# Side-chain substitutions in a nanobody against a Bacillus licheniformis UPF0738 protein

The target, UPF0738 protein BLi01253/BL05110: MQNRIEITEANLRNDRLVLTSEINDGAERKPAGRMLTDSDHFAFVYILEQDESFEYVILNEGIWSDLKAALDAGLPVFLHIGNTELELNGFHDELGYLIENIKDNANYGEEMEERVKRIFL

The starting nanobody (VHH): QVQLVESGGGLVQPGGSLRLSCAASGFTLSSYLTIWVRQAPGKGPEWIAYIVEGRETYRDDSTKGRFTISRDNAKNTLYLQMTSLKPEDTALYYCARLGIFDSSGDYRGPGTQVTVSS

In silico complex, binder last:
């Protein structure tokens, strides 16, 4: 069973960055305010809680330039679900924390470090 | 082989304290989302707290402020410090590593029983 939410599009608007996925159900989701790194697939992952399970918003390298733009502009990040947009609280703090941990850290692997440096630093 | 082994459970009186340990082998704890869960007989699992990228999150309001999750990376061990124990805390406590990429990455230990009784 897969609890992954793949991001298909990232749209930077005046007041926010909006991430779009294929999810179109009415299930309520709680942003956990936590992120992790997927070094093997060159992605950041934002955690959602749903009932007694996690869902993982996969932020692959293809949208990192948009994430960087939002970070630089201080814009909140939202996930588009159905007819609404869910704010991913703590996104900037968590992404910044992960970028700093990856910088000059062999535990994440050289290629992950290089890719993060190229786009975010 | 990936392995999680809990210890530190037992019989304790109300108001008491216990420290549960979860020793991991075959993988590095700090590289994964790791979680403490409890399950009382006849009930579903209850998520207590988890650590991801070195940051704690407490899920269960009934244990918040009484239970503390922590990790010792050098010992590759996850801990749950429990204080002010109540009879309703009686349960099997286990730790788990949750895989993001597929369910074959999920591992849990056999658990350690905590019984809070007069």
């Amino acid at each position: 069973m897969q609890n992954r939410i793949e991001i298909t599009e990232a749209n930077l608007r005046n007041d926010r960055l909006v991430l779009t996925s294929e999810i179109n159900d009415g299930a309520e989701r709680k942003p956990a305010g936590r992120m992790l790194t997927d070094s093997d697939h060159f992605a950041f992952v934002y955690i959602l809680e749903q009932d007694e399970s996690f869902e993982y918003v996969i932020l692959n390298e293809g949208i990192w330039s948009d994430l960087k733009a939002a970070l630089d502009a201080g814009l909140p990040v939202f996930l588009h679900i159905g007819n609404t947009e869910l704010e991913l609280n703590g996104f900037h703090d968590e992404l910044g924390y992960l970028i700093e941990n990856i910088k000059d850290n062999a535990n994440y692997g050289e290629e992950m470090e290089e890719r993060v440096k190229r786009i975010f630093l | 082989q990936v392995q999680l082994v809990e210890s530190g459970g037992g019989l304790v009186q109300p108001g008491g304290s216990l420290r549960l340990s979860c020793a991991a082998s075959g993988f590095t704890l700090s590289s994964y989302l790791t979680i403490w869960v409890r399950q009382a007989p006849g009930k579903g699992p209850e998520w207590i707290a988890y650590i991801v990228e070195g940051r704690e999150t407490y899920r269960d309001d009934s244990t918040k402020g009484r239970f503390t999750i922590s990790r010792d990376n050098a010992k590759n061990t996850l801990y749950l410090q429990m204080t002010s124990l109540k009879p309703e805390d009686t349960a099997l406590y286990y730790c788990a590593r949750l895989g993001i990429f597929d369910s074959s990455g999920d591992y849990r230990g056999p658990g350690t029983q905590v019984t809070v009784s007069s």

The site lay mainly on the target's strands, where hydrophobic L36, I47, F54 and Y56 sat among charged R34, D38 and E49. Target helices contributed E94, Y97, L98 and Y108, and a loop contributed D51 and E52. Numbering runs sequentially along each chain, without an antibody scheme.

All structures and outcomes were computed, and none was confirmed by experiment. Each design was compared with its parent, the best design up to that point.

## 1. E56A, T57W and R59N

For the E56A/T57W/R59N variant, predicted binding strength shrank. In the parent's CDR2, T57 and the E56 backbone hydrogen-bonded to target R34, while R59 formed salt bridges with target E49 and E52. The variant could not be placed reliably, so lost charge pairing was only one possible cause.

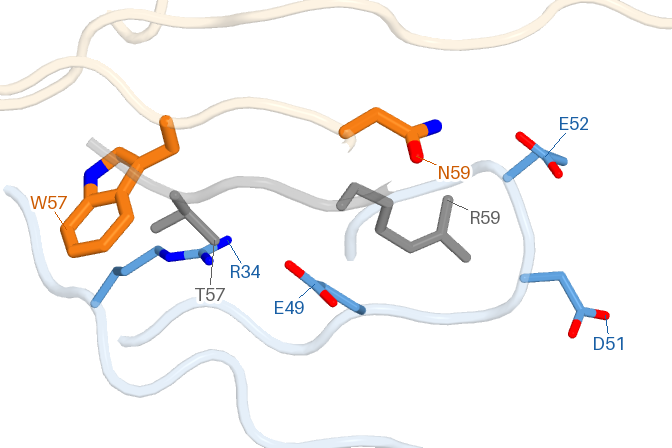
R59N and T57W near target R34, E49, D51 and E52, with old side chains gray, new ones orange and target residues blue. In every panel, a dashed line is a polar contact in that particular model; the text follows the consensus of the predictions, so the two can differ.

## 2. Y50A, V52Q and F101H

Together, Y50A, V52Q and F101H left the modelled interaction about as strong. In a shifted pose, alanine at CDR2 position 50 lost tyrosine's contacts with target E49 and F54, while Q52 gained hydrogen bonds to target T37, perhaps compensating. In CDR3, H101 still lay against target D38 and H41. The parent was retained.

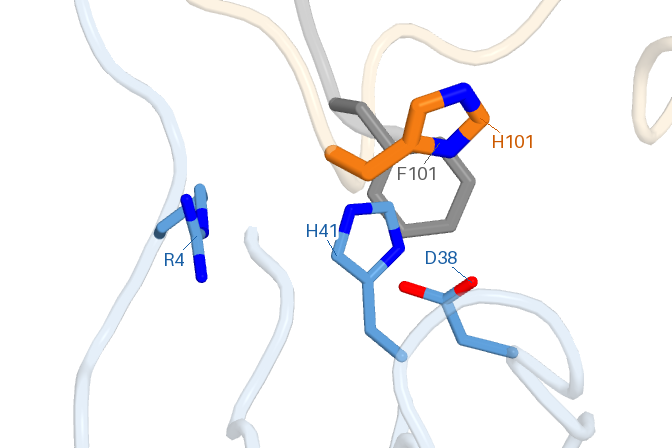
F101H beside target R4, D38 and H41.

## 3. R55K and L98V

Per the model, R55K with L98V probably lowered affinity sharply. R55 in CDR2 had paired with target E94 and rested against target Y97 and the like-charged R34, and L98 in CDR3 had touched target F54. Both substitutions were conservative, yet no dependable pose emerged, and their effects could not be separated.

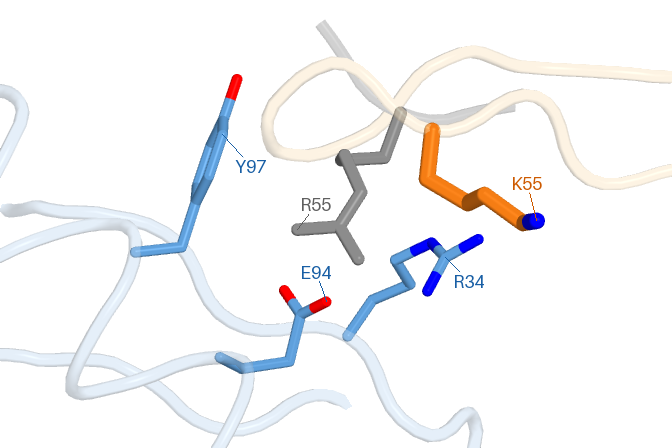
R55K laid onto the parent's pose, with target R34, E94 and Y97.

## 4. G99D

G99D made predicted binding essentially no different. This CDR3 glycine had only grazed target Y56, and aspartate found no consistent partner, suggesting a tolerant position outside the interface. The starting design remained the parent.

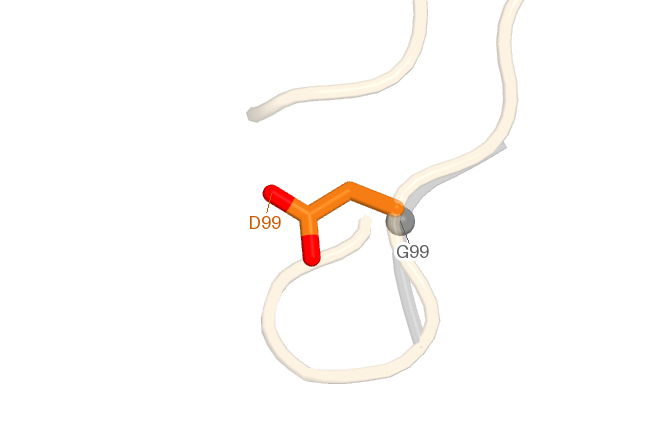
G99D, with no target residue close enough to draw.

## 5. E53F

For the E53F variant, computed binding strength fell. In CDR2, E53 had lain against target L36 and L98 and hydrogen-bonded to target Y108 and the T37 backbone. Phenylalanine's ring cannot make those bonds, a plausible explanation, although the variant's pose was uncertain.

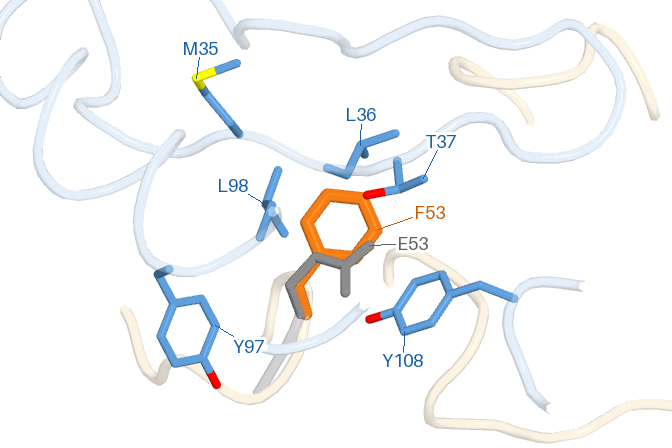
E53F laid onto the parent's pose, with target L36, T37, Y97, L98 and Y108.

## 6. L33H

The thing to know about L33H is that it left predicted affinity roughly unchanged. This CDR1 position traded contact with target F54 for contact with target L36 and a hydrogen bond to the T37 backbone. The pose shifted and binder I35 and V37 reached target F54, possibly balancing the loss. L33H was not kept.

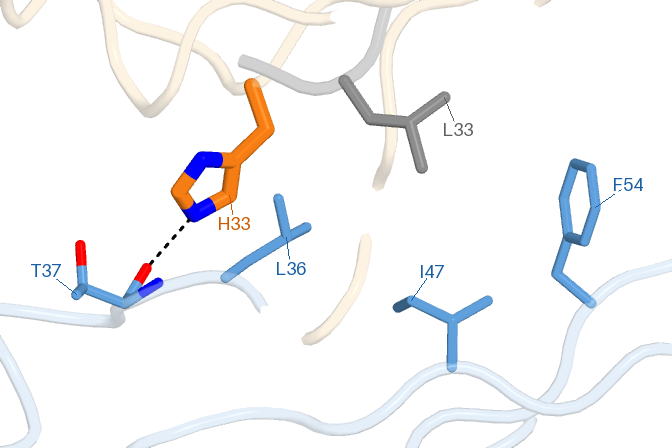
L33H among target L36, T37, I47 and F54.

## 7. G99D and F101T

Per the model, G99D with F101T probably boosted affinity, and this design became the parent. The smaller, polar T101 retained contact with target D38 but not H41, while D99 had no steady partner. Binder I35 replaced L33 against target F54. Because G99D alone had been neutral, the gain likely required F101T, though the contacts did not show why.

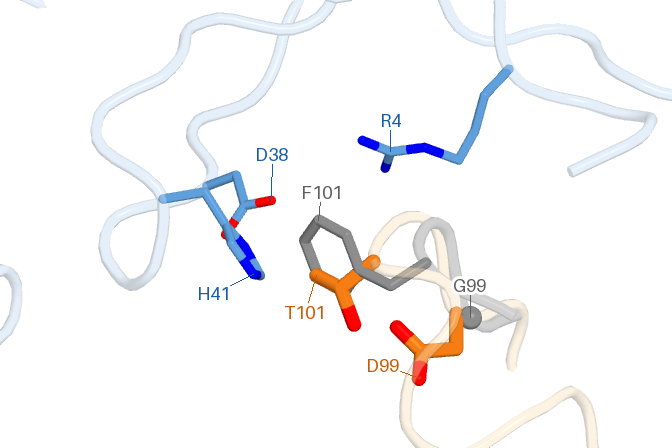
F101T and G99D, with target R4, D38 and H41.

## 8. E53Q and R55K

E53Q with R55K made predicted binding much weaker, with no trustworthy pose. Glutamine removed the charge from a side chain that had bonded to target T37 and Y108. Lysine kept the charge that had paired with target E94 but lacked arginine's flat guanidinium group. Either could have mattered.

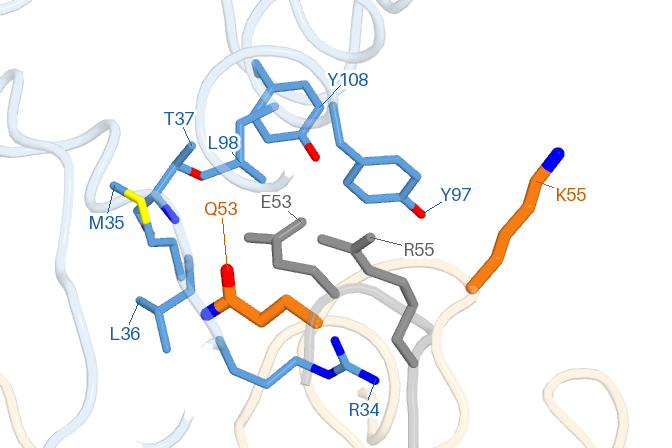
E53Q and R55K laid onto the parent's pose, with target R34, T37, Y97 and Y108.

## 9. R59T and I100G

For the R59T/I100G variant, expected binding strength dropped steeply. Binder R59 had formed a salt bridge with target E52, and I100 in CDR3 had nestled against target L36, V45 and Y56. Losing both a charge and a hydrophobic side chain was presumably costly, but the new arrangement was unresolved.

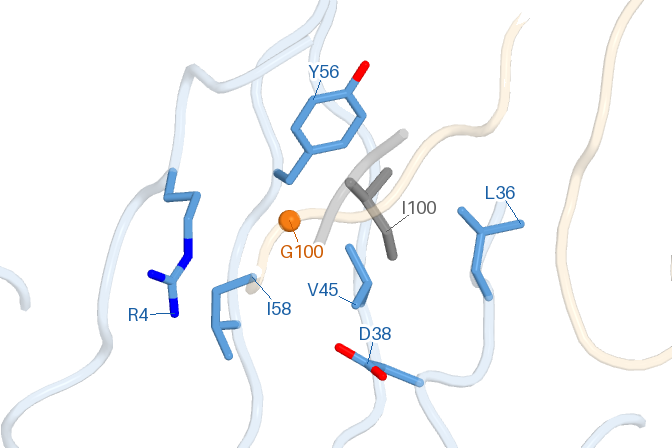
I100G, with target R4, L36, V45 and Y56.

## 10. V52Q

V52Q weakened the modelled interaction. Valine had packed against target R34 and L36, whereas glutamine hydrogen-bonded to target T37. The pose shifted, separating binder Y50 from target F54 and framework W47 from target E49 and E52. Design 2 had carried V52Q without net loss, so its cost apparently depended on the surrounding residues.

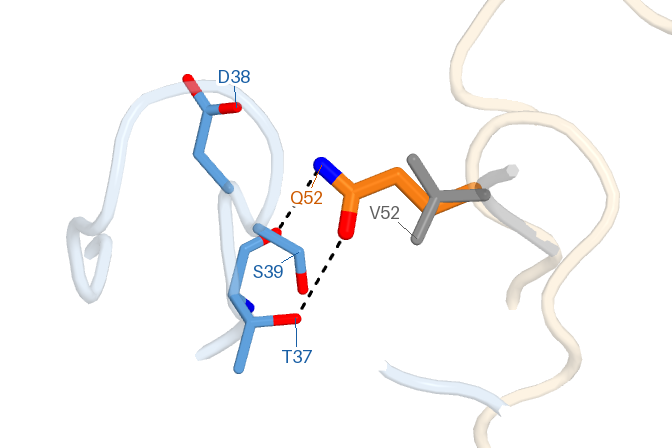
V52Q near target T37, D38 and S39, with the parent laid onto the new pose.

## 11. R55V, I100W and T101N

Per the model, R55V, I100W and T101N together probably lowered affinity. In a different pose, binder W100 reached target I58, and both it and binder N101 hydrogen-bonded to target D38. V55, however, lost arginine's salt bridge to target E94 and its packing against R34 and Y97, which may have outweighed the added CDR3 contacts.

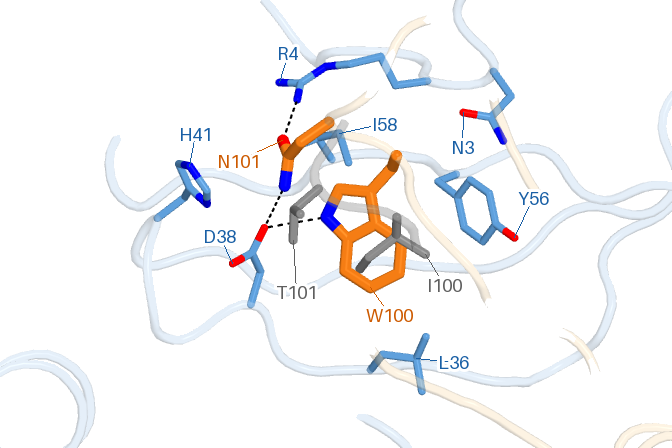
I100W and T101N, with target R4, L36, D38, Y56 and I58.

## 12. S103P

S103P made predicted binding stronger and was carried forward. Neither residue at this CDR3 position touched the target consistently, so contacts did not explain the gain. Proline restricts the backbone and might have favored a suitable loop shape.

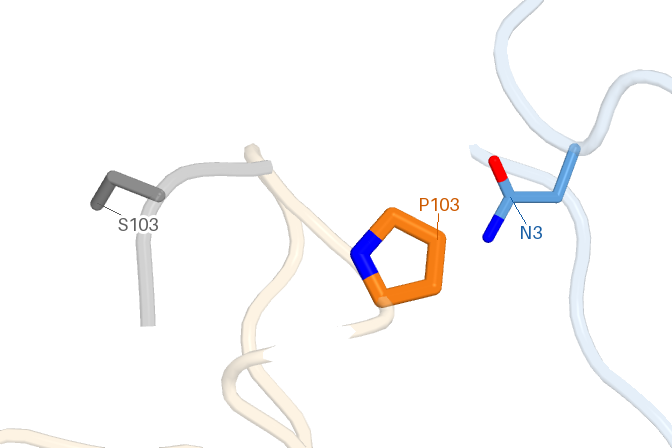
S103P near target N3, with the parent laid onto the new pose.

## 13. I35Y and E53Q

For the I35Y/E53Q variant, modelled binding strength declined. Tyrosine in CDR1 met target F54 as isoleucine had, but Q53 lost glutamate's hydrogen bonds to target T37 and Y108 and only skimmed the surface. That pointed toward E53Q, without excluding a cost from I35Y.

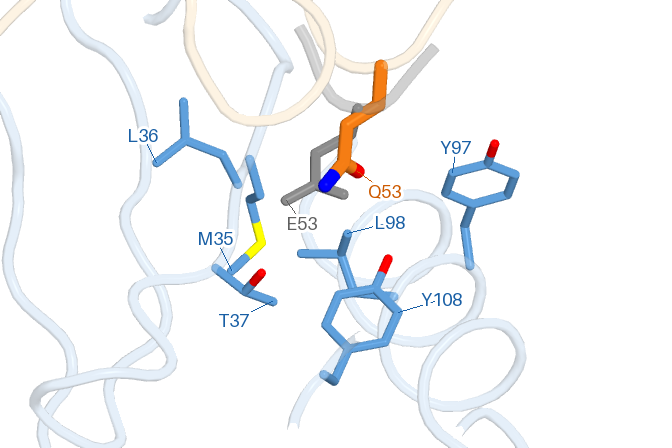
E53Q, with target M35, T37, Y97, L98 and Y108.

## 14. R55V

The thing to know about R55V is that it greatly weakened the predicted interaction, leaving no reliable pose. Short, uncharged valine could not reproduce the salt bridge to target E94 and probably could not reach target Y97. The milder loss in design 11 hinted that its different CDR3 had partly compensated.

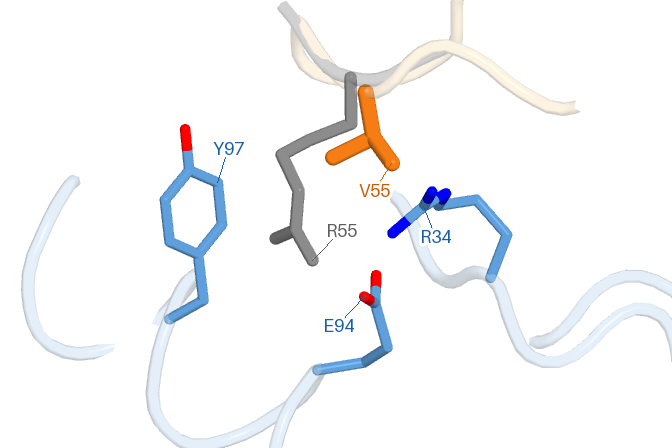
R55V laid onto the parent's pose, with target R34, E94 and Y97.

## 15. E53Q and R55Y

Per the model, E53Q with R55Y probably cut affinity severely. The pair neutralized both CDR2 side chains facing the target's helices, where they had bonded to Y108 and E94. An amide and an aromatic ring appeared to be poor replacements, although the complex could not be modelled with confidence.

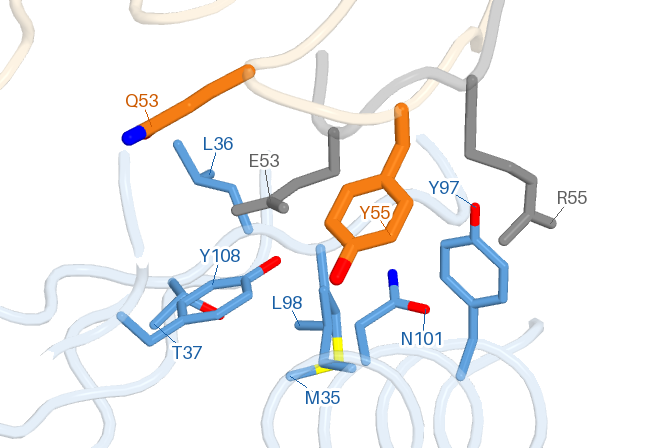
R55Y and E53Q laid onto the parent's pose, with target T37, Y97, L98 and Y108.

## 16. T57N, P103D and G105K

T57N, P103D and G105K made computed binding stronger, and all three passed into the parent. Binder T57 had hydrogen-bonded to target R34. N57 instead lay against that arginine and bonded to target E49 and the A32 backbone, a role suited to its amide. In CDR3, D103 only brushed target M1 and N3, and K105 made no lasting contact. N57 offered the clearest explanation, but no design isolated it.

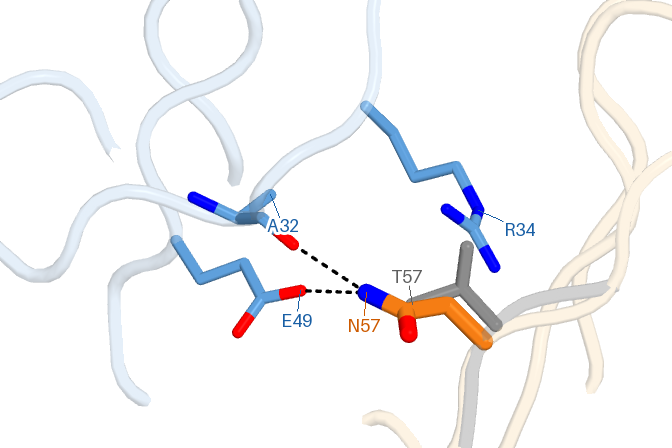
T57N, with target A32, R34 and E49.

## 17. E53T and I100F

For the E53T/I100F variant, predicted binding strength shrank drastically. Binder F100 preserved isoleucine's contacts with target R4, L36, D38, V45 and Y56. T53 merely rested against target Y97, without glutamate's bonds to T37 and Y108, making it the likelier cause.

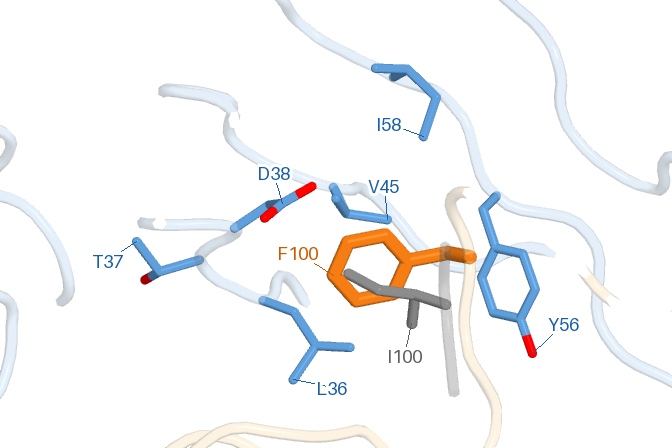
I100F, with target L36, D38, V45 and Y56.

## 18. E53D

E53D greatly weakened the modelled interaction. Aspartate kept the charge but was one methylene shorter. It lost the hydrogen bonds to target T37 and Y108 and made only glancing contact with target Y97, L98 and N101. Charge without reach was apparently insufficient.

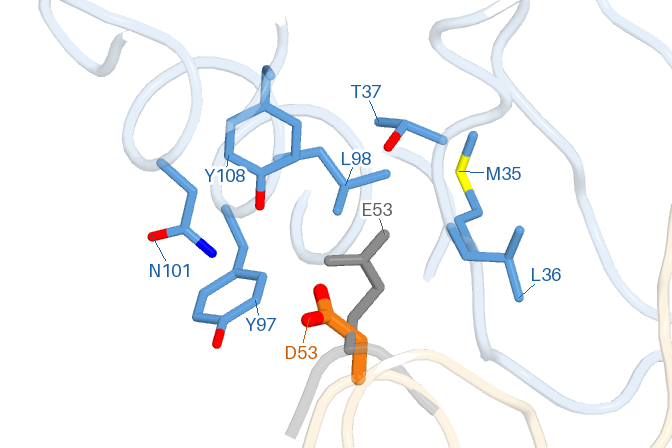
E53D, with target T37, Y97, L98, N101 and Y108.

## What the predictions favored

Design 16 was the best overall, with predicted binding far stronger than the start's. Relative to the start, it carried T57N, G99D, F101T, S103D and G105K.

Its sequence: QVQLVESGGGLVQPGGSLRLSCAASGFTLSSYLTIWVRQAPGKGPEWIAYIVEGRENYRDDSTKGRFTISRDNAKNTLYLQMTSLKPEDTALYYCARLDITDDSKDYRGPGTQVTVSS

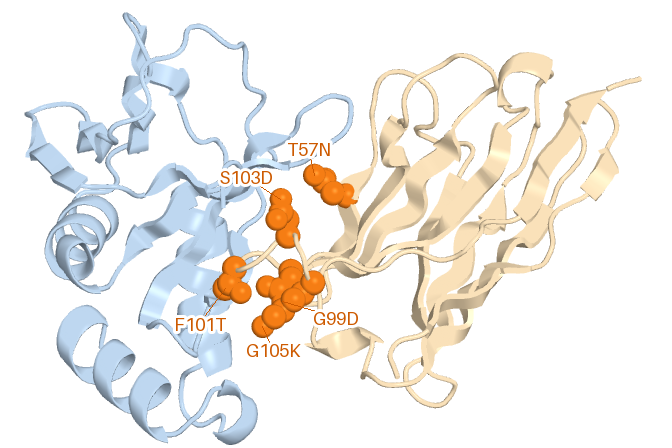
The final complex, with the target pale blue, the binder pale orange and side chains that differ from the start as orange spheres.

The predictions favored a binder anchored by CDR2, with glutamate at 53 to reach target T37 and Y108, and arginine at 55 to pair with target E94 and lie against Y97. Hydrophobic and aromatic binder residues L33, I35, W47, Y50 and L98 surrounded target F54, while binder V52 and I100 covered target L36. Binder N57 and R59 supplied polar partners for target E49 and D51, although positions 57, 59 and 100 were only changed in combinations. In CDR3, threonine at 101 and proline or aspartate at 103 accompanied predicted gains despite little direct contact.

The predictions argued most clearly against replacing binder E53 or R55, since every design that did so fared worse, even with similar side chains. More tentatively, they disfavored glutamine at 52 on its own, and combinations that removed the charge at 59 or the hydrophobic side chain at 100.